The target was a glutathione transferase from Burkholderiaceae, one of a family of enzymes known for attaching glutathione to reactive compounds.

Target sequence: MRVQFRSSTTLVEIAKAVIHRSQAFQASRYLASLSTGFGLSSHSRQESFMLKIHHLGHSQSERVVWLCEELSVPYELEKYTRDAVTRLSPPELKALHPLGAAPLVEVEGMLLAESAAIVEFILARYGHGRLQLAPDHPDFASYLYWFHFANGNLQPVMGRSMMVGRCGLAPDHPIQASVQERLDKVLALLEARLAQNDYLAGSDFTAADIMSVFSLTTMRLFHSVDLTPYPYILAYLQRIGARPAYQRAMAKGDPDLTPLLT

The site combined a short helix, its adjoining loop and a nearby pair of strands. The binder was a nanobody, numbered here sequentially along its chain.

Starting sequence: QVQLQESGGGLVQAGGSLRLSCAASGRTDSIANMGWFRQAPGKEREFVAAIFLETGTTNYADSVKGRFTISRDNAKNTVYLQMNSLKPEDTAVYYCAAHLLIRGIIYLPYWGQGTQVTVSS

Computed backbone of the complex, before any changes:
């Protein structure tokens, strides 16, 4: 029997790690690295995993916080607030990676970027087959499609729509109309999928859902998209919002935000 | 394996200037960025400035923007922090840090030993 199945440490330890987040930023990196194989320094369970999530408020980095809550993977949370004027990442986050984007995750001596890659890394290393479909599962190709749909279609289309909308073009301008048509097609495809399935990969909640929900919810803070034409997407967001791990992730990462589930 | 050597710290009057240097040695061809952090007594270490060595892109903490300038000399694997209009609250130990980029992965930073900067009123 494995030690982690007997551990009851515990929501208290996870909450404590979140609270200590900003104070331990610089010093703990070296100490965590030294104590990973030894467990001497902090006497905390986070040393077994030593995951630190660099979370930018109101951003796709919520995916990683949510994944760790669904998997019950211990993590430290470093929270960053968007610049009050520009709404962009603060300088200390931008300095960590050439593209200046969140999420960034410290794990196993590395600073990982790309939310999909981070999610797949965590699933492979710490998920033990949870929240994904095995390669021999009959719906494996469908799971892969919907997992990658988030960063390959949904988020880019939302982002393009957002950027073009900020140009102030008339609604009938050919570029504005083309961007709107693509967004409508993407949302219609999601709607059709969710009309037949409770979750994107099928009957079960998977990491495919974790990847897509940001664009349908939090991203709408930056790009107002009316979801009332899509009742199955809306019902899906109610199912997502009822998940305790989603509620914990949003409360920890973005306590000032009421999730945009409508 | 990267070693970072800071220099240029010292005592200076308020309103004065200092220039810090950080020379990198070892596996320097893999360094993606270099930067400066500082720690005052009883406070957390805080970000000051950083530069991406390939592009020259800089980032500054709000508290130093307009007064401090980070620059690089890639031939010498050295970065500099020009600190102007120094204030007593700039008093701290200044640490150089460098992240390696190896096969597309950024690794946790190497740190220098620190150099003391003291700004007297």
């Amino acid at each position: 029997m494995r030690v982690q199945f007997r551990s009851s440490t515990t929501l208290v330890e996870i909450a404590k790690a979140v609270i200590h987040r900003s104070q331990a930023f610089q010093a703990s990196r070296y100490l965590a690295s030294l104590s990973t194989g030894f467990g001497l320094s902090s006497h905390s369970r986070q040393e077994s995993f030593m995951l630190k999530i660099h979370h930018l408020g109101h951003s796709q980095s919520e995916r990683v916080v949510w994944l760790c809550e669904e998997l019950s993977v211990p993590y430290e949370l470093e929270k960053y607030t968007r610049d009050a004027v520009t709404r962009l990442s603060p300088p200390e986050l931008k300095a960590l990676h050439p593209l200046g984007a969140a999420p960034l995750v410290e794990v196993e001596g590395m600073l990982l970027a790309e939310s999909a890659a981070i999610v797949e890394f965590i699933l492979a290393r710490y998920g033990h087959g949870r929240l994904q479909l095995a390669p021999d599962h009959p719906d494996f190709a469908s799971y892969l499609y919907w997992f990658h749909f988030a960063n390959g279609n949904l988020q880019p289309v939302m982002g393009r729509s957002m950027m073009v909308g900020r140009c102030g073009l008339a609604p009938d301008h050919p570029i504005q109309a083309s961007v709107q048509e693509r967004l409508d097609k993407v949302l219609a495809l999601l709607e059709a999928r969710l009309a037949q399935n409770d979750y994107l990969a099928g009957s079960d909640f998977t990491a495919a859902d974790i990847m897509s929900v940001f664009s349908l919810t939090t991203m709408r803070l930056f790009h107002s998209v009316d979801l009332t034409p899509y009742p199955y997407i809306l019902a899906y967001l109610q199912r997502i919002g009822a998940r305790p791990a989603y509620q914990r992730a949003m409360a920890k990462g973005d306590p000032d935000l009421t999730p945009l589930l409508t | 394996q990267v070693q970072l050597q800071e220099s240029g710290g010292g005592l200076v009057q308020a309103g004065g200037s200092l220039r810090l240097s950080c020379a990198a040695s070892g596996r320097t061809d893999s360094i993606a960025n270099m930067g400066w952090f500082r720690q005052a007594p009883g406070k957390e270490r805080e970000f000051v400035a950083a530069i991406f060595l390939e592009t020259g892109t800089t980032n500054y903490a709000d508290s130093v923007k307009g007064r401090f300038t980070i620059s690089r000399d890639n031939a010498k694997n050295t970065v500099y922090l020009q600190m102007n209009s120094l204030k007593p609250e700039d008093t701290a130990v200044y640490y150089c840090a460098a992240h390696l980029l190896i096969r597309g992965i950024i690794y946790l930073p190497y740190w220098g030993q620190g150099t003391q900067v003291t700004v007297s009123s």

At the outset, the binder's Asn33, Phe47, Phe52 and Asn59 gathered around the target's helix and loop, from Pro91 to Pro98. CDR3 residues Ile105 to Leu108 lay along the target's Gly109, Met110 and Leu111. All structures and binding effects described here were computed, and none was measured. Each design was made from, and compared with, the best one so far, called the reference.

## Design 1: I106H

The binder's Ile106 rested against the target's His97 and Leu111 and shared a backbone hydrogen bond with Leu111. With histidine in its place, the design was predicted to bind worse and was set aside. No reliable pose emerged, but a polar ring probably suited the leucine surface less well than an aliphatic side chain did.

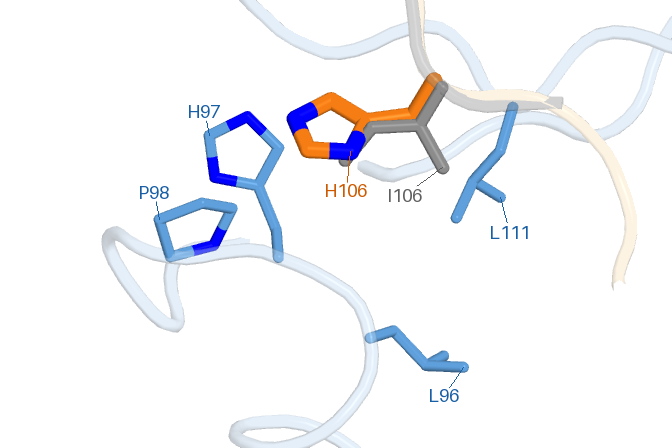
I106H laid onto the reference pose, with the old side chain gray, the new one orange, and target residues Leu96, His97, Pro98 and Leu111 blue. Here and below, any dashes link polar atoms that lie close in one sampled model; the text counts only contacts that most of the models share.

## Design 2: H99Y

Tyrosine replaced His99, a CDR3 residue that only grazed the target's Leu96. The modelled interaction stayed about as strong, and the reference stood. Tyr99 made fuller contact with Leu96 in a shifted pose, suggesting that extra packing there was worth little by itself.

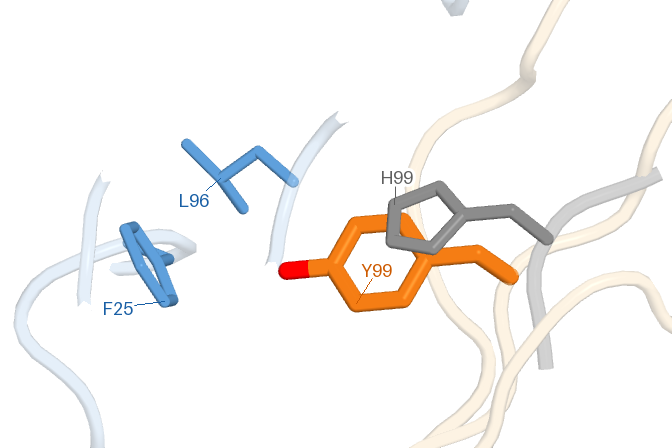
H99Y beside the target's Phe25 and Leu96.

## Design 3: F52D

Phe52 in CDR2, which covered the target's Ala95, His97 and Pro98, was changed to aspartate. This design was expected to be a far weaker binder and was dropped. It could not be placed on the target with confidence. A short, charged side chain presumably could not replace the ring's broad nonpolar contact.

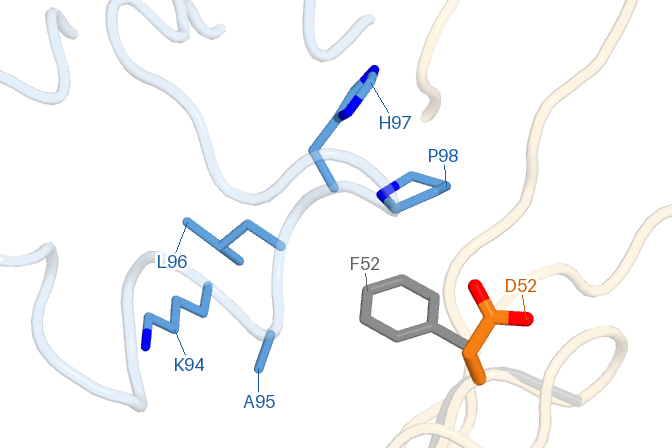
F52D laid onto the reference pose, near target residues Lys94 to Pro98.

## Design 4: F52R

The same ring, lying over the target's Ala95, His97 and Pro98, was next exchanged for arginine. Predicted binding was far worse, so Phe52 stayed. Again there was no trustworthy pose. The failure of both charges suggested that this patch preferred a nonpolar partner.

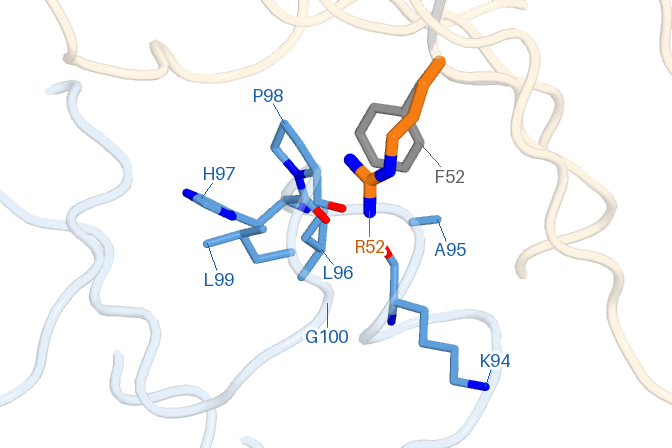
F52R laid onto the reference pose, near target residues Lys94 to Gly100.

## Design 5: H99R

The binder's His99, with its faint contact to the target's Leu96, became arginine. The modelled interaction got much stronger, and this design became the reference. The pose shifted, and Arg99 brushed the target's Leu96, Glu106 and Leu111. Such light contacts did not explain so large a gain, although attraction to the acidic Glu106 was a plausible contributor.

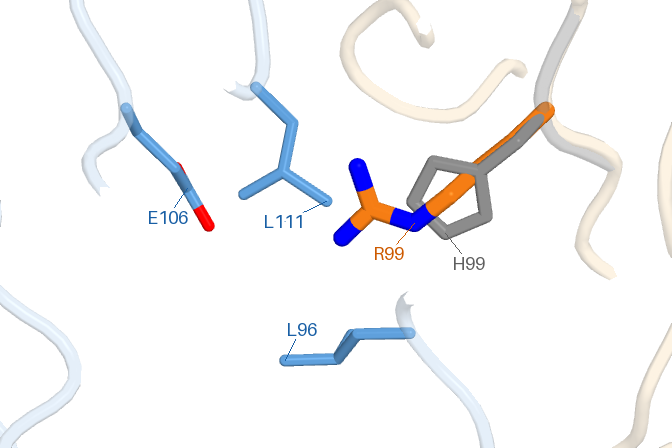
H99R with the old binder laid onto the new pose, near the target's Leu96, Glu106 and Leu111.

## Design 6: F52G

Glycine at binder position 52 removed the side chain that met the target's Ala95, His97 and Pro98. The design was predicted to bind far worse and was discarded. Its pose was uncertain. Since glycine added no charge, loss of the ring's packing was the simplest explanation common to the aspartate, arginine and glycine results.

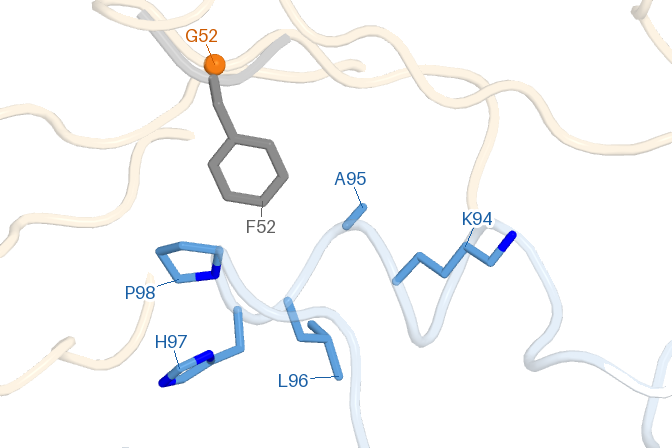
F52G beside target residues Lys94 to Pro98.

## Design 7: L108A

Leu108 in CDR3 leaned on the target's Glu106 and Gly109, with a backbone hydrogen bond to the latter. Shortened to alanine, it gave a design expected to be a stronger binder, which became the reference. Ala108 kept both interactions with Gly109 but left Glu106, and in the shifted pose the binder's Phe52 reached the target's Leu96. In this reference Arg99 formed a salt bridge with Glu106, so the leucine may have hindered that pairing.

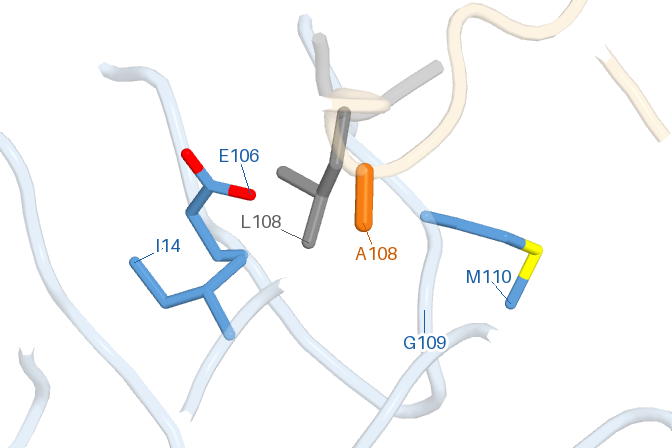
L108A beside the target's Glu106, Gly109 and Met110.

## Design 8: N59D

Aspartate replaced Asn59 of CDR2, which sat against the target's Pro91, Lys94 and Ala95. The modelled interaction got weaker, and the change was not kept. The pose moved, with Asp59 still touching Pro91 and Ala95 and now forming a salt bridge to Lys94. That pairing may not have repaid the cost of stripping water from a carboxylate beside two nonpolar residues.

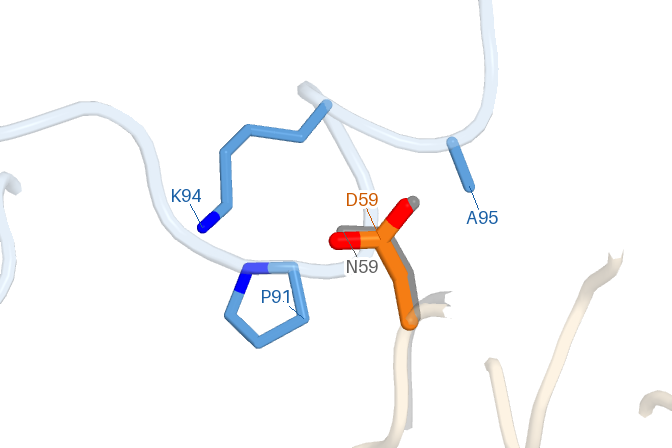
N59D beside the target's Pro91, Lys94 and Ala95.

## Design 9: R99K

The binder's Arg99, salt-bridged to the target's Glu106, was changed to lysine. The result was predicted to bind far worse, and arginine stayed. Lys99 hydrogen-bonded to the backbone of the target's Leu96 instead. As the pose shifted, the binder's Phe52 lost Leu96 and its Asn59 lost Pro91. Positive charge alone seemed insufficient, and the bridge probably needed arginine's reach and broad guanidinium group.

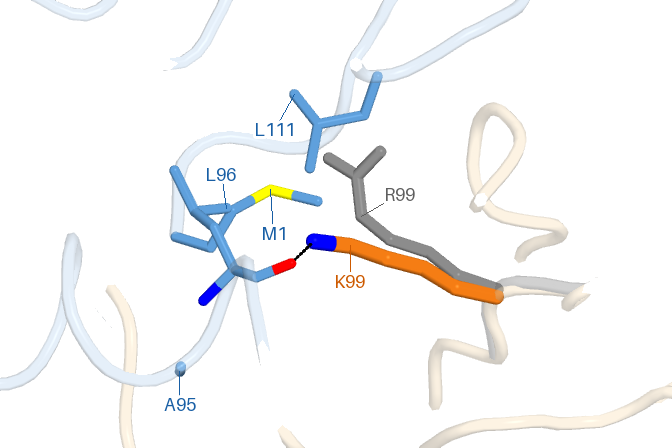
R99K with the old binder laid onto the new pose, near the target's Ala95, Leu96 and Leu111.

## Design 10: N33F

Asn33 in CDR1 made a hydrogen bond to the backbone of the target's Ala95. With phenylalanine there, the design was expected to be a weaker binder and was passed over. Phe33 only skimmed Ala95, the pose shifted, and the binder's Asn59 lost contact with the target's Pro91. The ring apparently gave up a hydrogen bond for very little packing.

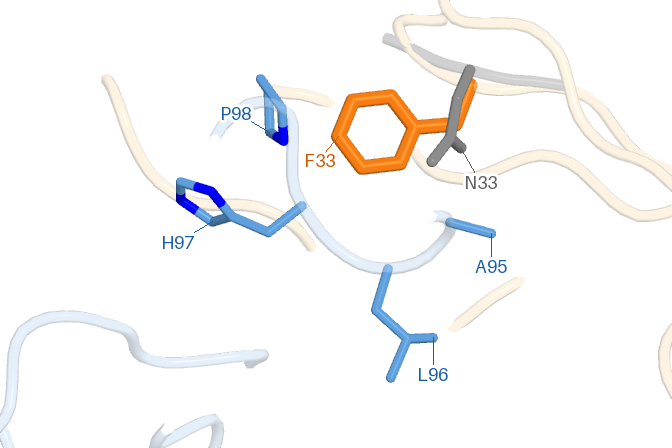
N33F beside target residues Ala95 to Pro98.

## Design 11: Y107L

Leucine took the place of CDR3's Tyr107, which lay on the target's Met110. Predicted binding was essentially unchanged, and the reference was retained. Leu107 made only glancing contact with the target's Gly109 and Met110, implying that the tyrosine's packing had contributed little.

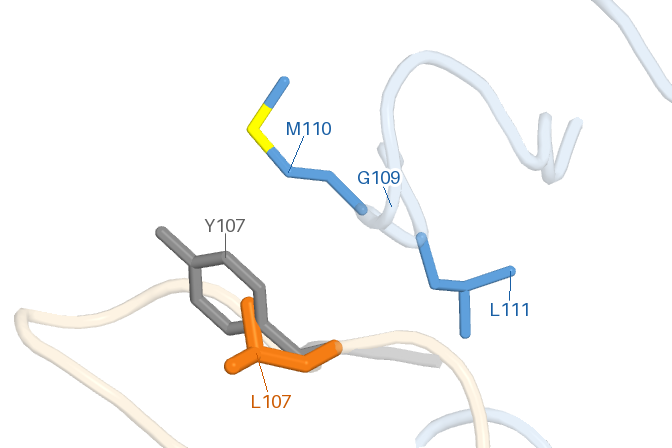
Y107L beside the target's Gly109, Met110 and Leu111.

## Design 12: N59Y and Y107Q

Two binder residues changed together. Asn59, against the target's Pro91, Lys94 and Ala95, became tyrosine, while Tyr107, on the target's Met110, became glutamine. The design was predicted to bind better, and both changes entered the reference.

Tyr59 met the same helix residues, whereas Gln107 lightly touched the target's Gln46 and Gly109 to Leu111. In the shifted pose, the binder's Ile106 gained the target's Pro98, and its Ala108 gained packing and a backbone hydrogen bond with Gln46, though Phe52 lost Leu96. Broader cover of the helix or a resettled CDR3 could have helped, but neither change was tested alone.

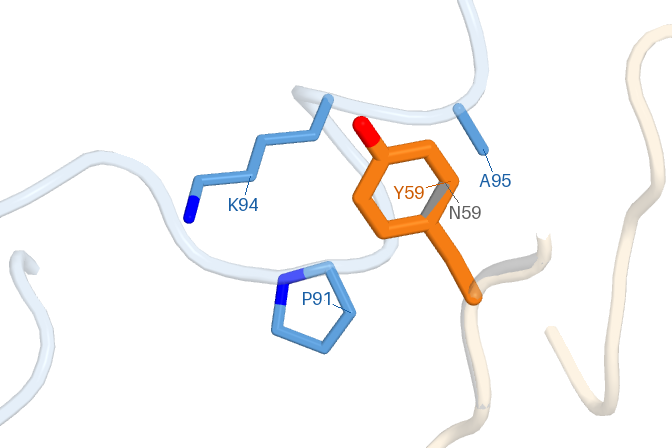
N59Y with the old binder laid onto the new pose, near the target's Pro91, Lys94 and Ala95.

## Design 13: A108R

The binder's Ala108, which touched the target's Gln46 and Gly109 and hydrogen-bonded to both through its backbone, became arginine. The modelled interaction held about level, leaving the reference in place. Arg108 kept only the Gly109 interactions, and the shifted pose parted the binder's Leu4 and Pro109 from the target's Ser44 and Glu47. The position evidently tolerated a long side chain, and those outlying contacts appeared dispensable or compensated.

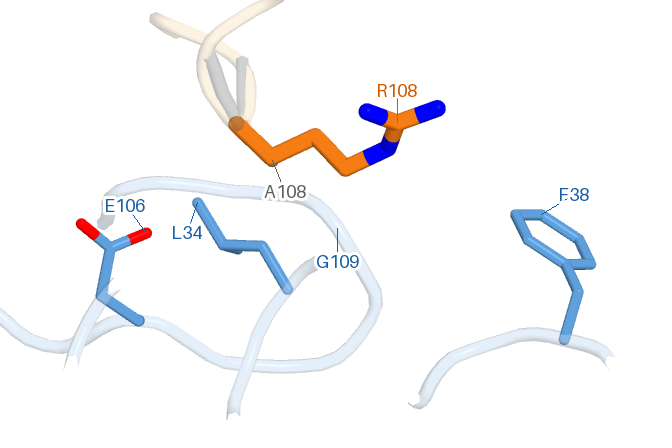
A108R with the old binder laid onto the new pose, near the target's Leu34, Phe38, Glu106 and Gly109.

## Design 14: Y59F and R99M

Phenylalanine replaced the binder's Tyr59, on the target's Pro91, Lys94 and Ala95, and methionine replaced Arg99, the partner of the target's Glu106. Together they gave what was expected to be a far weaker binder, and neither was kept. Phe59 preserved the helix contacts, while Met99 settled against the target's Leu96 and Leu111 with no salt bridge. The binder's Ala108 lost its packing against Gln46, and Pro109 let go of Glu47. The missing bridge was the likelier cause, although the two changes were not separated.

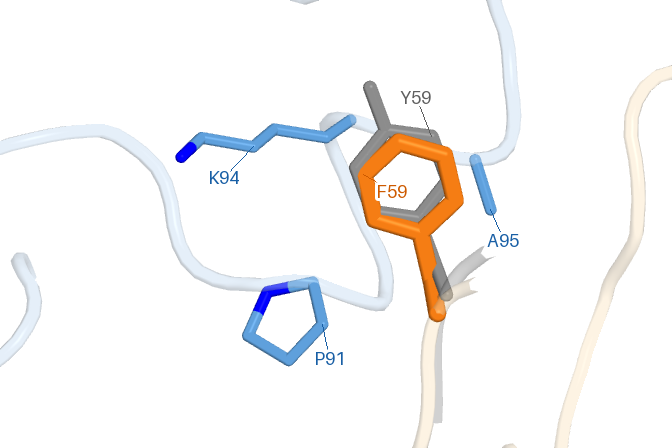
Y59F beside the target's Pro91, Lys94 and Ala95.

## Design 15: R99T

Here the binder's Arg99, bridged to the target's Glu106, was changed on its own to threonine. The modelled interaction got much weaker, and the reference stood. Thr99 found no steady partner. The pose shifted, costing the binder's Leu4 and Ala108 their hydrogen bonds to Ser44 and Gln46, and Ile106 its contact with His97. A short, neutral side chain presumably had no way to engage Glu106.

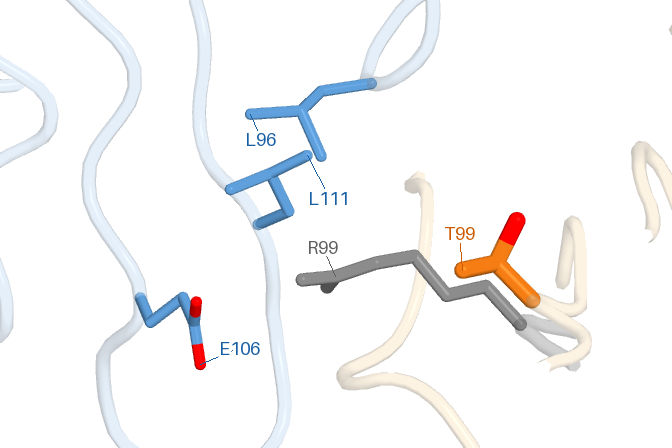
R99T beside the target's Leu96, Glu106 and Leu111.

## Design 16: A50M

Ala50 in CDR2, which scarcely reached the target's Ala95, was enlarged to methionine. The design was predicted to bind about as well as the reference and was not adopted. Met50 pressed against Ala95 and the binder's Trp111 gained packing with the target's Glu47, but Ile106 lost the target's His97. These gains and losses may have cancelled.

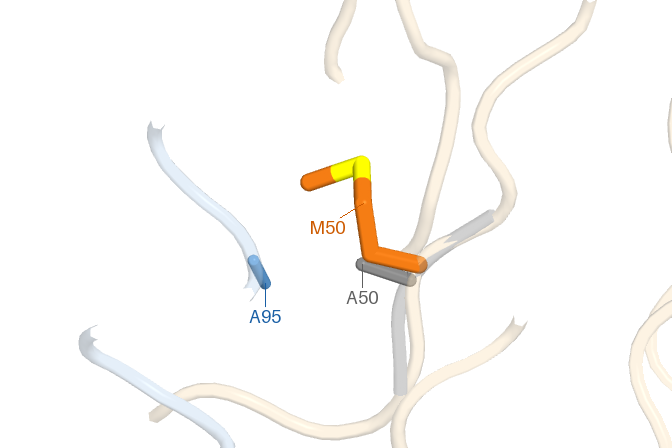
A50M beside the target's Ala95.

## Design 17: A108L

Leucine was restored at binder position 108, where alanine contacted the target's Gln46 and Gly109. Predicted binding got worse, so alanine remained. Leu108 kept Gly109, left Gln46 and again leaned on the target's Glu106. The shifted pose also broke the hydrogen bonds from the binder's Leu4 and Pro109 and parted Ile106 from the target's His97. Because arginine had been tolerated, size alone was an unlikely cause. Of the three residues, only leucine packed against Glu106, where it may have disturbed Arg99.

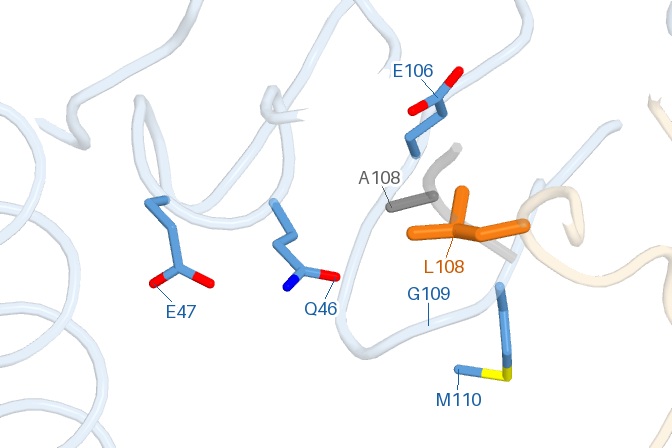
A108L beside the target's Gln46, Glu47, Glu106, Gly109 and Met110.

## What the predictions favored

Design 12 was the best overall, carrying N59Y, H99R, Y107Q and L108A. It was predicted to bind far better than the starting nanobody, and its interface was modelled with confidence.

Final sequence: QVQLQESGGGLVQAGGSLRLSCAASGRTDSIANMGWFRQAPGKEREFVAAIFLETGTTYYADSVKGRFTISRDNAKNTVYLQMNSLKPEDTAVYYCAARLLIRGIIQAPYWGQGTQVTVSS

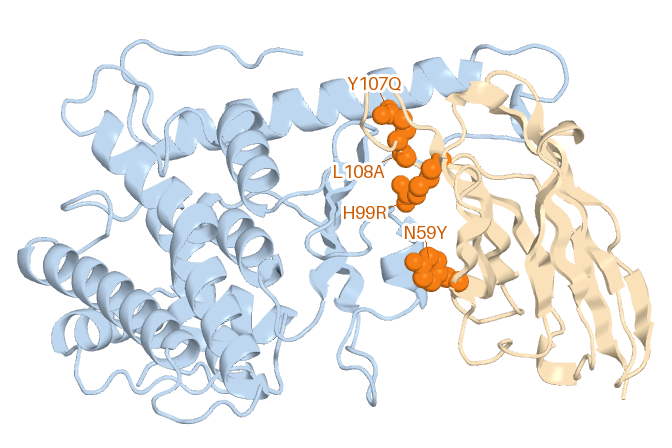
The whole final complex, with the target pale blue, the binder pale orange and the side chains that differ from the start as orange spheres.

The predictions most clearly favored two binder residues: Arg99, paired with the target's Glu106, and Phe52, spread over Ala95, His97 and Pro98. On the target's helix, they favored a small hydrogen-bonding residue, Asn33, facing the backbone of Ala95, and the best design also placed the aromatic Phe47 and Tyr59 around Pro91. Along the target's strand, they favored aliphatic Ile106 and a residue at 108, such as alanine, that stayed clear of Glu106, with backbone hydrogen bonds to Leu111 and Gly109. Binder positions 50 and 107 appeared more permissive. Leu4, Pro109, Tyr110, Trp111 and Gln113 extended the interface along the target's His43 to Glu47, but were never varied.

The predictions disfavored charge or glycine at binder position 52, lysine or threonine in place of Arg99, phenylalanine at 33, aspartate at 59, histidine at 106 and leucine at 108. Overall, they favored nonpolar cover for the target's helix and loop, intact backbone pairing along its strand, and an arginine with unobstructed access to Glu106.